Scientist: The target is a cupin domain-containing protein from Bacteroidota, possibly just one domain of it. Our binder is a nanobody, and both chains are numbered sequentially, without an antibody numbering scheme.

Target: MRNLILTIGLFTTLMSGTAYAQQSGVTRTDLQRHTIEAAGYETIQARIDLEPGTSVGMHSHPGEEVIYVLEGIFEYQLEGEDPVILKAGEVLFVPAGKNHSAKNIGAVKASELATYIVRKDKPLLLFKK

Starting nanobody: QVQLVESGGGSVQAGGSLRLSCAASGSTSSIVFMGWYRQAPGKQRELVAAITKKGFPEYADFVKGRFTISRDNAKNTVYLQMNSLKPEDTAVYYCKARADTEDFGEPALPYWGQGTQVTVSS

Structure prediction before any mutation:
């Protein structure tokens, strides 16, 4: 039962990576996605690459996000908090449902590894108007 | 709004040193990035060095340790110490800043100075 469902889901999941260039200068690359023991949840890892001076607008996720900065320099703001500036090797925790933004405030490409622990079948990104 | 004023340019012989300064005025508390770019005649403007509000520097590869960027937050000023200057460093040097807007989800806005000439004679 589980193996048959996984095989069908795997074909659909593998095609989702081609639609990430929605914002100018921002690229999201899916790395892996797995169902976890917590019912109705999944973990997703993605690499997010920002060209210099670009941003991802205020948004939230239906679960937690753990960020590791891979290269470059980001400014993050969690809503209601002061912005933080992080460089390669530094980390950030985003609580479930917390609106936040990310921008590349450096002179070169910036990249982060994002790990999500989120509700399955909910949109990963919920942009604030 | 942010205004940027460069100073410290001039002429020097190869092997010499110059120190550039870029003073920011206006809405300076929103500045998150300041840096130096250069443009030689017939070439595109290129990064030289940059530094964020938190003091994180970035350098172009051609700098190879010859230049050092620093920031004095109290004076809203960045400096570029240029040592071991070469004739190929001859260019107009421009200061750039990026400043946040009230909408942090939007990109930081760019501002440019008018440029200062650096001439390195052989």

Where is the site?

Colleague: It spans several target strands, including Gly53 to Val56 and Ile85 to Lys87, and the loop from Ile105 to Val108. All structures and binding effects here are computed estimates, untested by experiment.

Scientist: What happens if we change the binder's phenylalanine 33 to methionine and aspartate 100 to arginine?

Colleague: The score is essentially unchanged. In CDR3, Arg100 trades aspartate's salt bridge with target Lys103 for one with target Glu75, removing a like-charge pairing. In CDR1, Met33 only grazes the target's Ile105 loop, where phenylalanine packs. A gain may offset a loss, and the starting design remains the baseline.

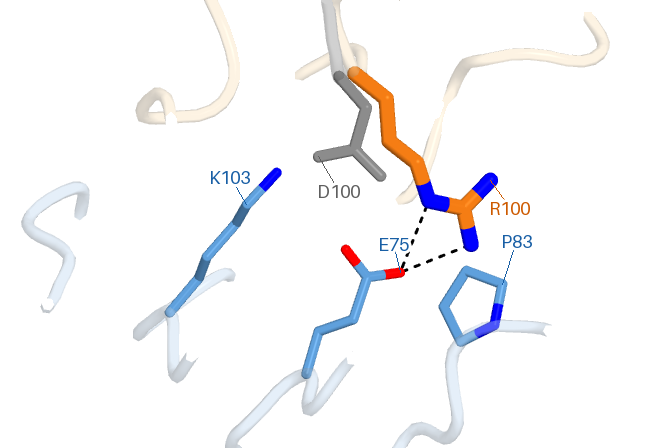
Aspartate 100 to arginine near target Glu75, Pro83 and Lys103, with the old side chain gray, the new one orange and target residues blue. Dashes in these pictures mark polar contacts in a single prediction; the discussion ignores those that don't recur across predictions.

Scientist: And glutamate 58 to aspartate, arginine 98 to phenylalanine and glycine 105 to asparagine?

Colleague: That scores far below the baseline, with no reliable pose. Glu58 in CDR2 normally hydrogen-bonds to the backbone of target Ala107, which a shorter aspartate might not reach. But Arg98 and Gly105 also touch the target, at Gly53 and Ser55, so the cause is unresolved.

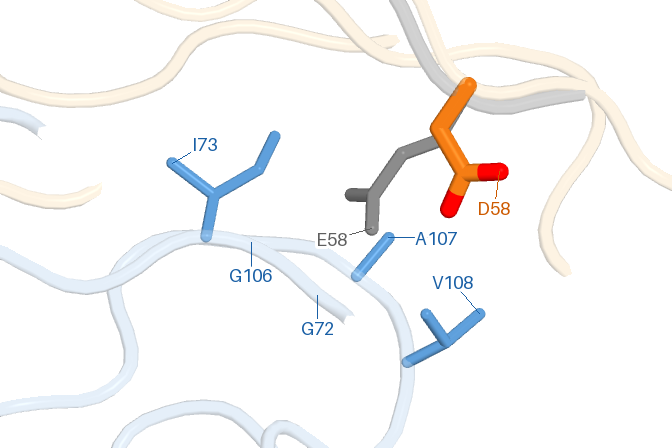
Glutamate 58 to aspartate, overlaid on the earlier pose beside target Ile73, Gly106 and Ala107.

Scientist: What about phenylalanine 56 to tyrosine, phenylalanine 104 to proline and alanine 108 to valine?

Colleague: The predicted effect is positive, and all three enter the baseline. Tyr56 in CDR2 keeps the ring's packing against target Ile73 and Ile85 to Lys87, and its hydroxyl allows a hydrogen bond to target Glu90. In CDR3, Pro104 leaves target Glu75 and Pro83 but gains Met58 and a backbone hydrogen bond to Ser101, while Val108 reaches target Gly53. Any of these could contribute.

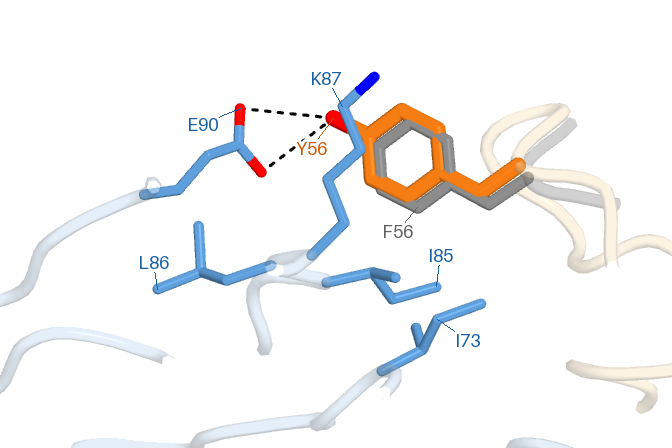
Phenylalanine 56 to tyrosine among target Ile73, Ile85, Leu86, Lys87 and Glu90.

Scientist: Suppose we change alanine 50 to leucine and glutamate 106 to leucine.

Colleague: This is computed to be strongly unfavorable, and the placement becomes uncertain. Ala50 in CDR2 just brushes target Ala107, so leucine could crowd that spot. Binder Glu106 bonds to target Lys103 through its backbone, which doesn't explain why its side chain would matter.

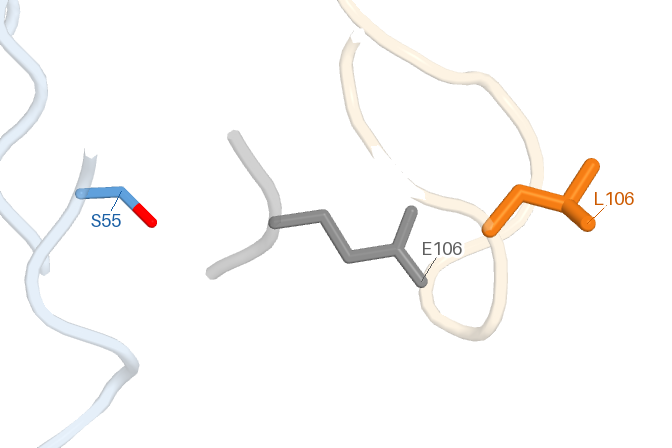
Glutamate 106 to leucine, superimposed on the earlier pose near target Ser55.

Scientist: How do valine 32 to leucine and aspartate 103 to threonine fare?

Colleague: They score well below the baseline, without a dependable pose. Val32 in CDR1 rests against target Ile105, a hydrophobic fit that a longer side chain might disturb. Binder Asp103 has only marginal contact with target Lys103, though losing its charge could also matter.

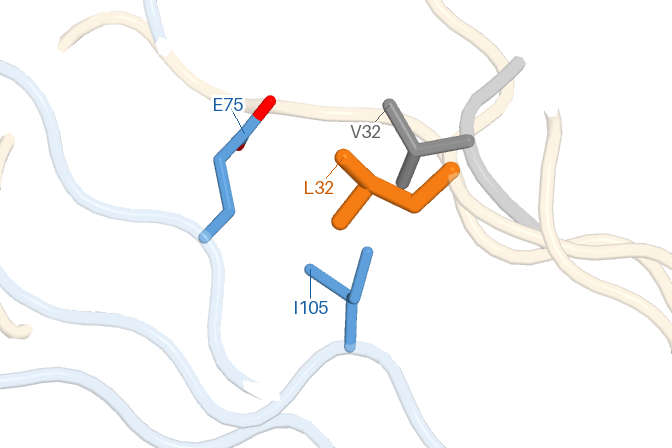
Valine 32 to leucine, laid onto the earlier pose with target Glu75 and Ile105.

Scientist: And aspartate 100 to tryptophan with proline 104 to tryptophan?

Colleague: The predicted effect is strongly negative. Trp100 gives up the salt bridge to target Lys103 and lies against that residue and Gly53 to Ser55. Trp104 loses proline's backbone hydrogen bonds to target Ser101 and Lys103. Binder Phe33 also comes off the Ile105 loop, suggesting that the bulky rings shift the whole nanobody.

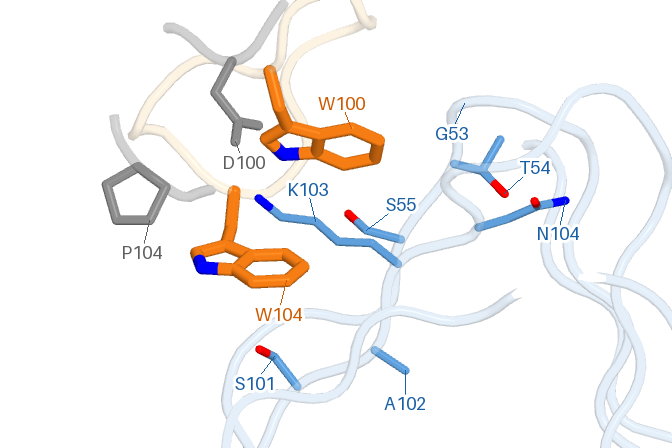
Proline 104 to tryptophan and aspartate 100 to tryptophan near target Ser55, Ser101 and Lys103, with the old binder laid onto the new pose.

Scientist: What of phenylalanine 33 to leucine, arginine 98 to leucine and leucine 109 to proline?

Colleague: The design falls far below the baseline, and no convincing pose emerges. In the baseline, Arg98 hydrogen-bonds to the backbone of target Gly106, which leucine's side chain cannot do, and Phe33 covers the same loop. Binder Leu109 has no lasting target contact, but proline could alter CDR3's shape.

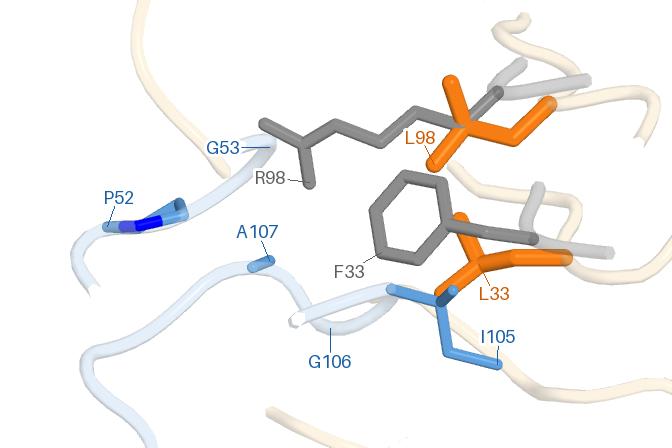
Phenylalanine 33 to leucine and arginine 98 to leucine beside target Gly53, Ile105, Gly106 and Ala107.

Scientist: Take phenylalanine 33 to leucine and arginine 98 to leucine again, now with proline 104 to tyrosine.

Colleague: That scores below the baseline, though less severely. On the target loop, Leu33 packs only against Gly106, and Leu98 skims the surface without arginine's hydrogen bond. Tyr104 reaches target Pro83 but loses the backbone bond to Ser101. A looser hold on both regions may explain the drop.

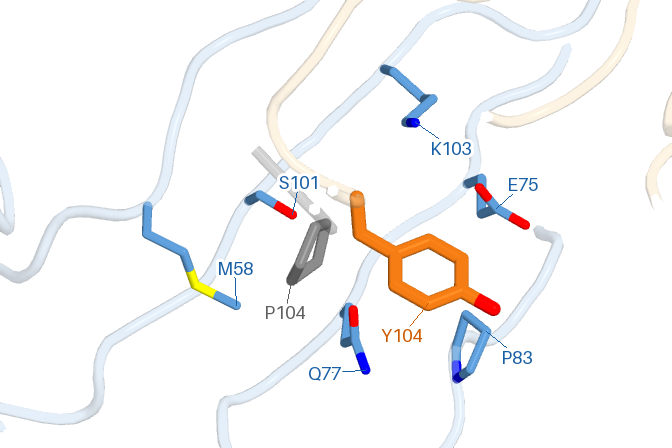
Proline 104 to tyrosine near target Met58, Gln77, Pro83, Ser101 and Lys103.

Scientist: How about alanine 50 to isoleucine, arginine 98 to tyrosine and proline 104 to glutamine?

Colleague: The computed effect is very unfavorable, with the pose unresolved. A larger residue at binder position 50 may again crowd target Ala107. Tyrosine may not reproduce Arg98's bond to target Gly106, and glutamine lacks proline's backbone constraint.

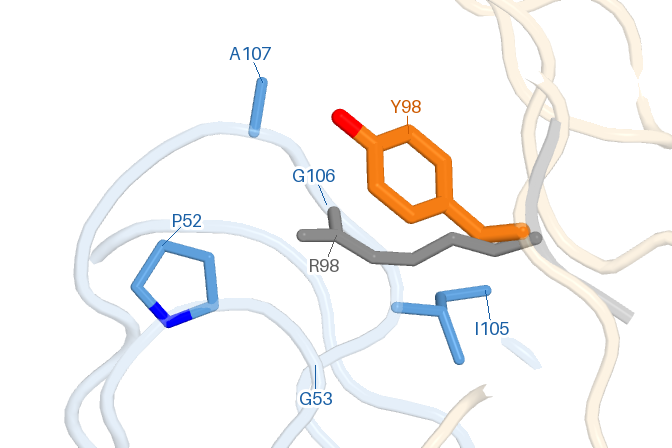
Arginine 98 to tyrosine, overlaid on the earlier pose near target Pro52, Gly53 and Gly106.

Scientist: And valine 32 to isoleucine, arginine 98 to leucine and proline 104 to serine?

Colleague: It scores far lower and has no trustworthy pose. Isoleucine adds bulk beside target Ile105, leucine removes a hydrogen-bond donor, and serine may loosen CDR3 near target Gln77 and Ser101. Their effects can't be separated.

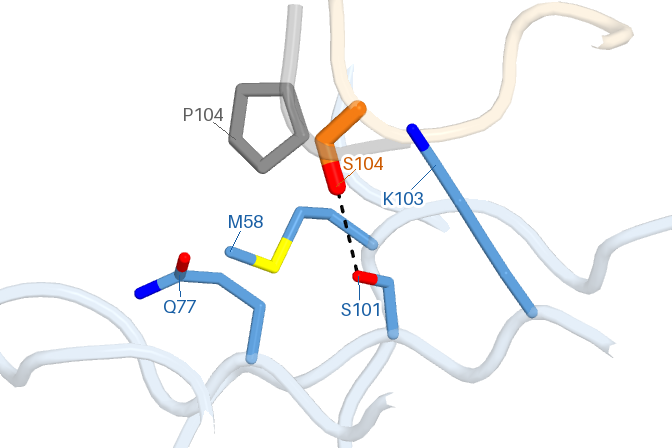
Proline 104 to serine with target Met58, Gln77, Ser101 and Lys103.

Scientist: What do valine 32 to phenylalanine, phenylalanine 33 to leucine and arginine 98 to isoleucine give?

Colleague: A large negative predicted effect, with no clear placement. All three original residues meet the target's Ile105 loop. The replacements are hydrophobic, but that loop exposes backbone polar groups, so greasiness alone probably doesn't suit it.

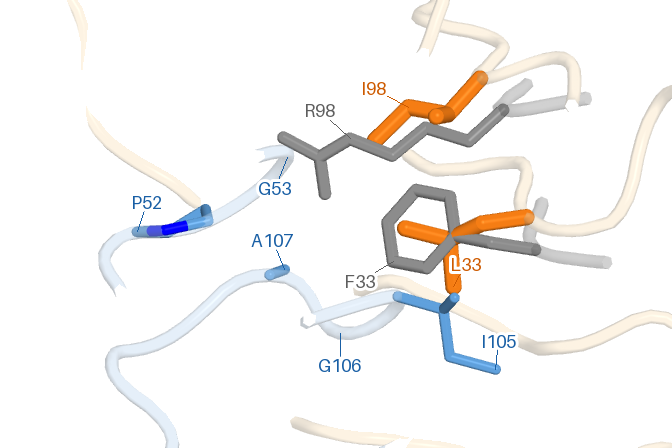
Phenylalanine 33 to leucine and arginine 98 to isoleucine near target Ile105, Gly106 and Ala107.

Scientist: Consider valine 32 to isoleucine, glycine 105 to leucine and proline 107 to valine.

Colleague: Together they are computed to be highly unfavorable, leaving the pose in doubt. Besides enlarging the residue against target Ile105, they alter the CDR3 stretch along target Gly53 to Ser55. Binder Gly105 makes a backbone hydrogen bond to Ser55 there, perhaps in a shape that needs glycine.

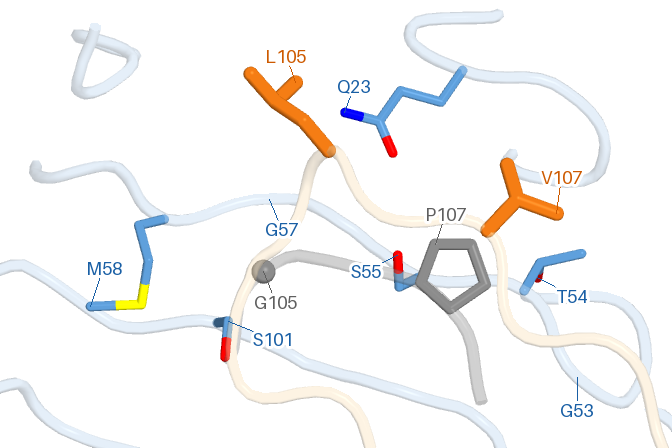
Glycine 105 to leucine and proline 107 to valine, superimposed on the earlier pose along target Gly53, Thr54 and Ser55.

Scientist: What about phenylalanine 33 to tryptophan and arginine 98 to lysine?

Colleague: This design scores above the baseline and replaces it. Where phenylalanine only packs, Trp33, with its ring NH, hydrogen-bonds to the backbone of target Ile105. Lys98 gives up arginine's packing at target Pro52 and Gly53 but bonds to the backbones of both Ile105 and Gly106. Satisfying these polar groups plausibly outweighs losses elsewhere, including binder Pro104's bond to target Lys103, though neither substitution appears alone.

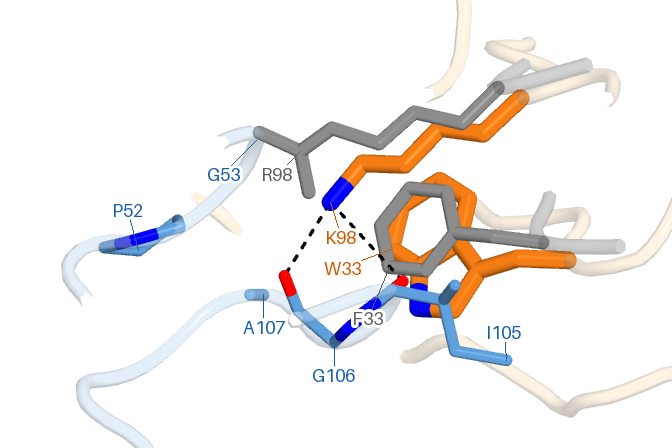
Arginine 98 to lysine and phenylalanine 33 to tryptophan beside target Ile105, Gly106 and Ala107.

Scientist: And lysine 54 to isoleucine with aspartate 100 to tyrosine?

Colleague: The predicted effect is sharply negative, and no reliable pose forms. Lys54 in CDR2 packs against target Ile85 and hydrogen-bonds to its backbone, while Asp100 pairs with target Lys103. Removing both charged side chains probably costs those polar links.

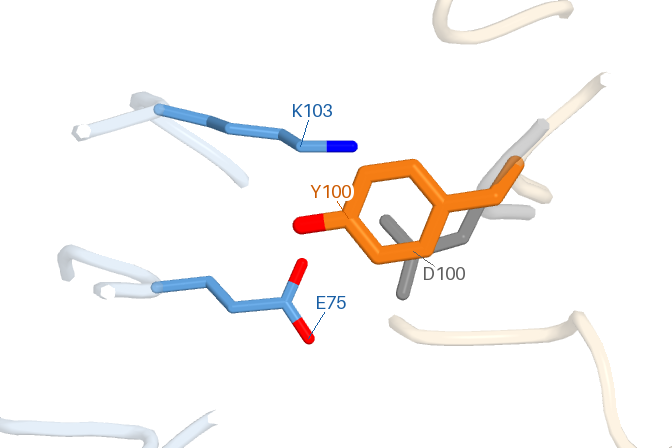
Aspartate 100 to tyrosine, laid onto the earlier pose near target Glu75 and Lys103.

Scientist: How about threonine 52 to leucine and lysine 98 to tyrosine?

Colleague: That scores far below the baseline, with an uncertain pose. Thr52 in CDR2 fits against target Ile73 and Ile85, where leucine may be too large. Tyrosine seems unlikely to match lysine's bonds to the target loop.

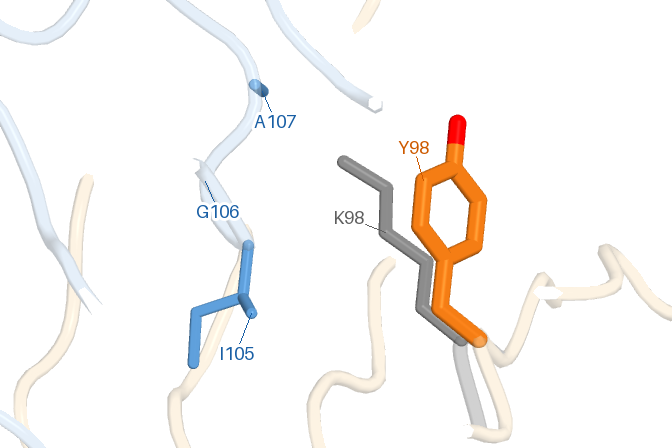
Lysine 98 to tyrosine, overlaid on the earlier pose by target Ile105, Gly106 and Ala107.

Scientist: Which design is best overall?

Colleague: The one carrying Trp33, Tyr56, Lys98, Pro104 and Val108. It scores far above the start, and its predicted interface is confident.

Final nanobody: QVQLVESGGGSVQAGGSLRLSCAASGSTSSIVWMGWYRQAPGKQRELVAAITKKGYPEYADFVKGRFTISRDNAKNTVYLQMNSLKPEDTAVYYCKAKADTEDPGEPVLPYWGQGTQVTVSS

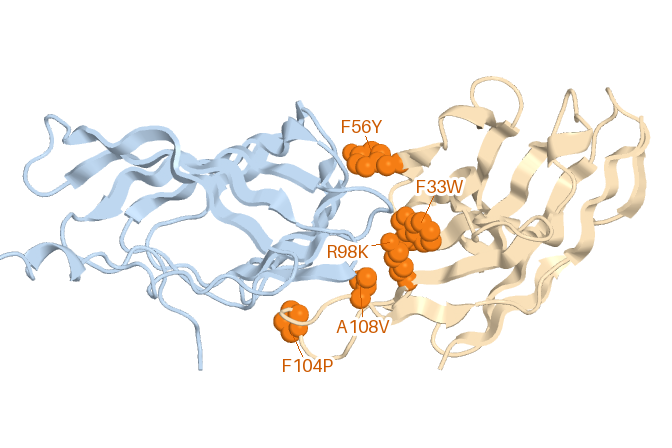
The final complex, with the target pale blue, the binder pale orange and side chains that differ from the start as orange spheres.

Scientist: So what does this target want from a binder?

Colleague: The predictions favor hydrogen-bond partners for the backbone of target Ile105 to Ala107, supplied by binder Trp33, Lys98 and Glu58. Around target Ile85 and Glu90, they favor side chains that both pack and hydrogen-bond, namely Lys54 and Tyr56. In CDR3, they favor a charged residue at 100 and the stretch from Pro104 to Pro107, whose backbone bonds to target Ser101, Ser55 and Lys103.

They disfavor extra bulk at binder positions 32, 50 and 52, hydrophobic or aromatic residues at 98, aromatic rings at 100, and replacing Gly105. Since every substitution comes with others, these are patterns across designs, and each position's own share remains uncertain.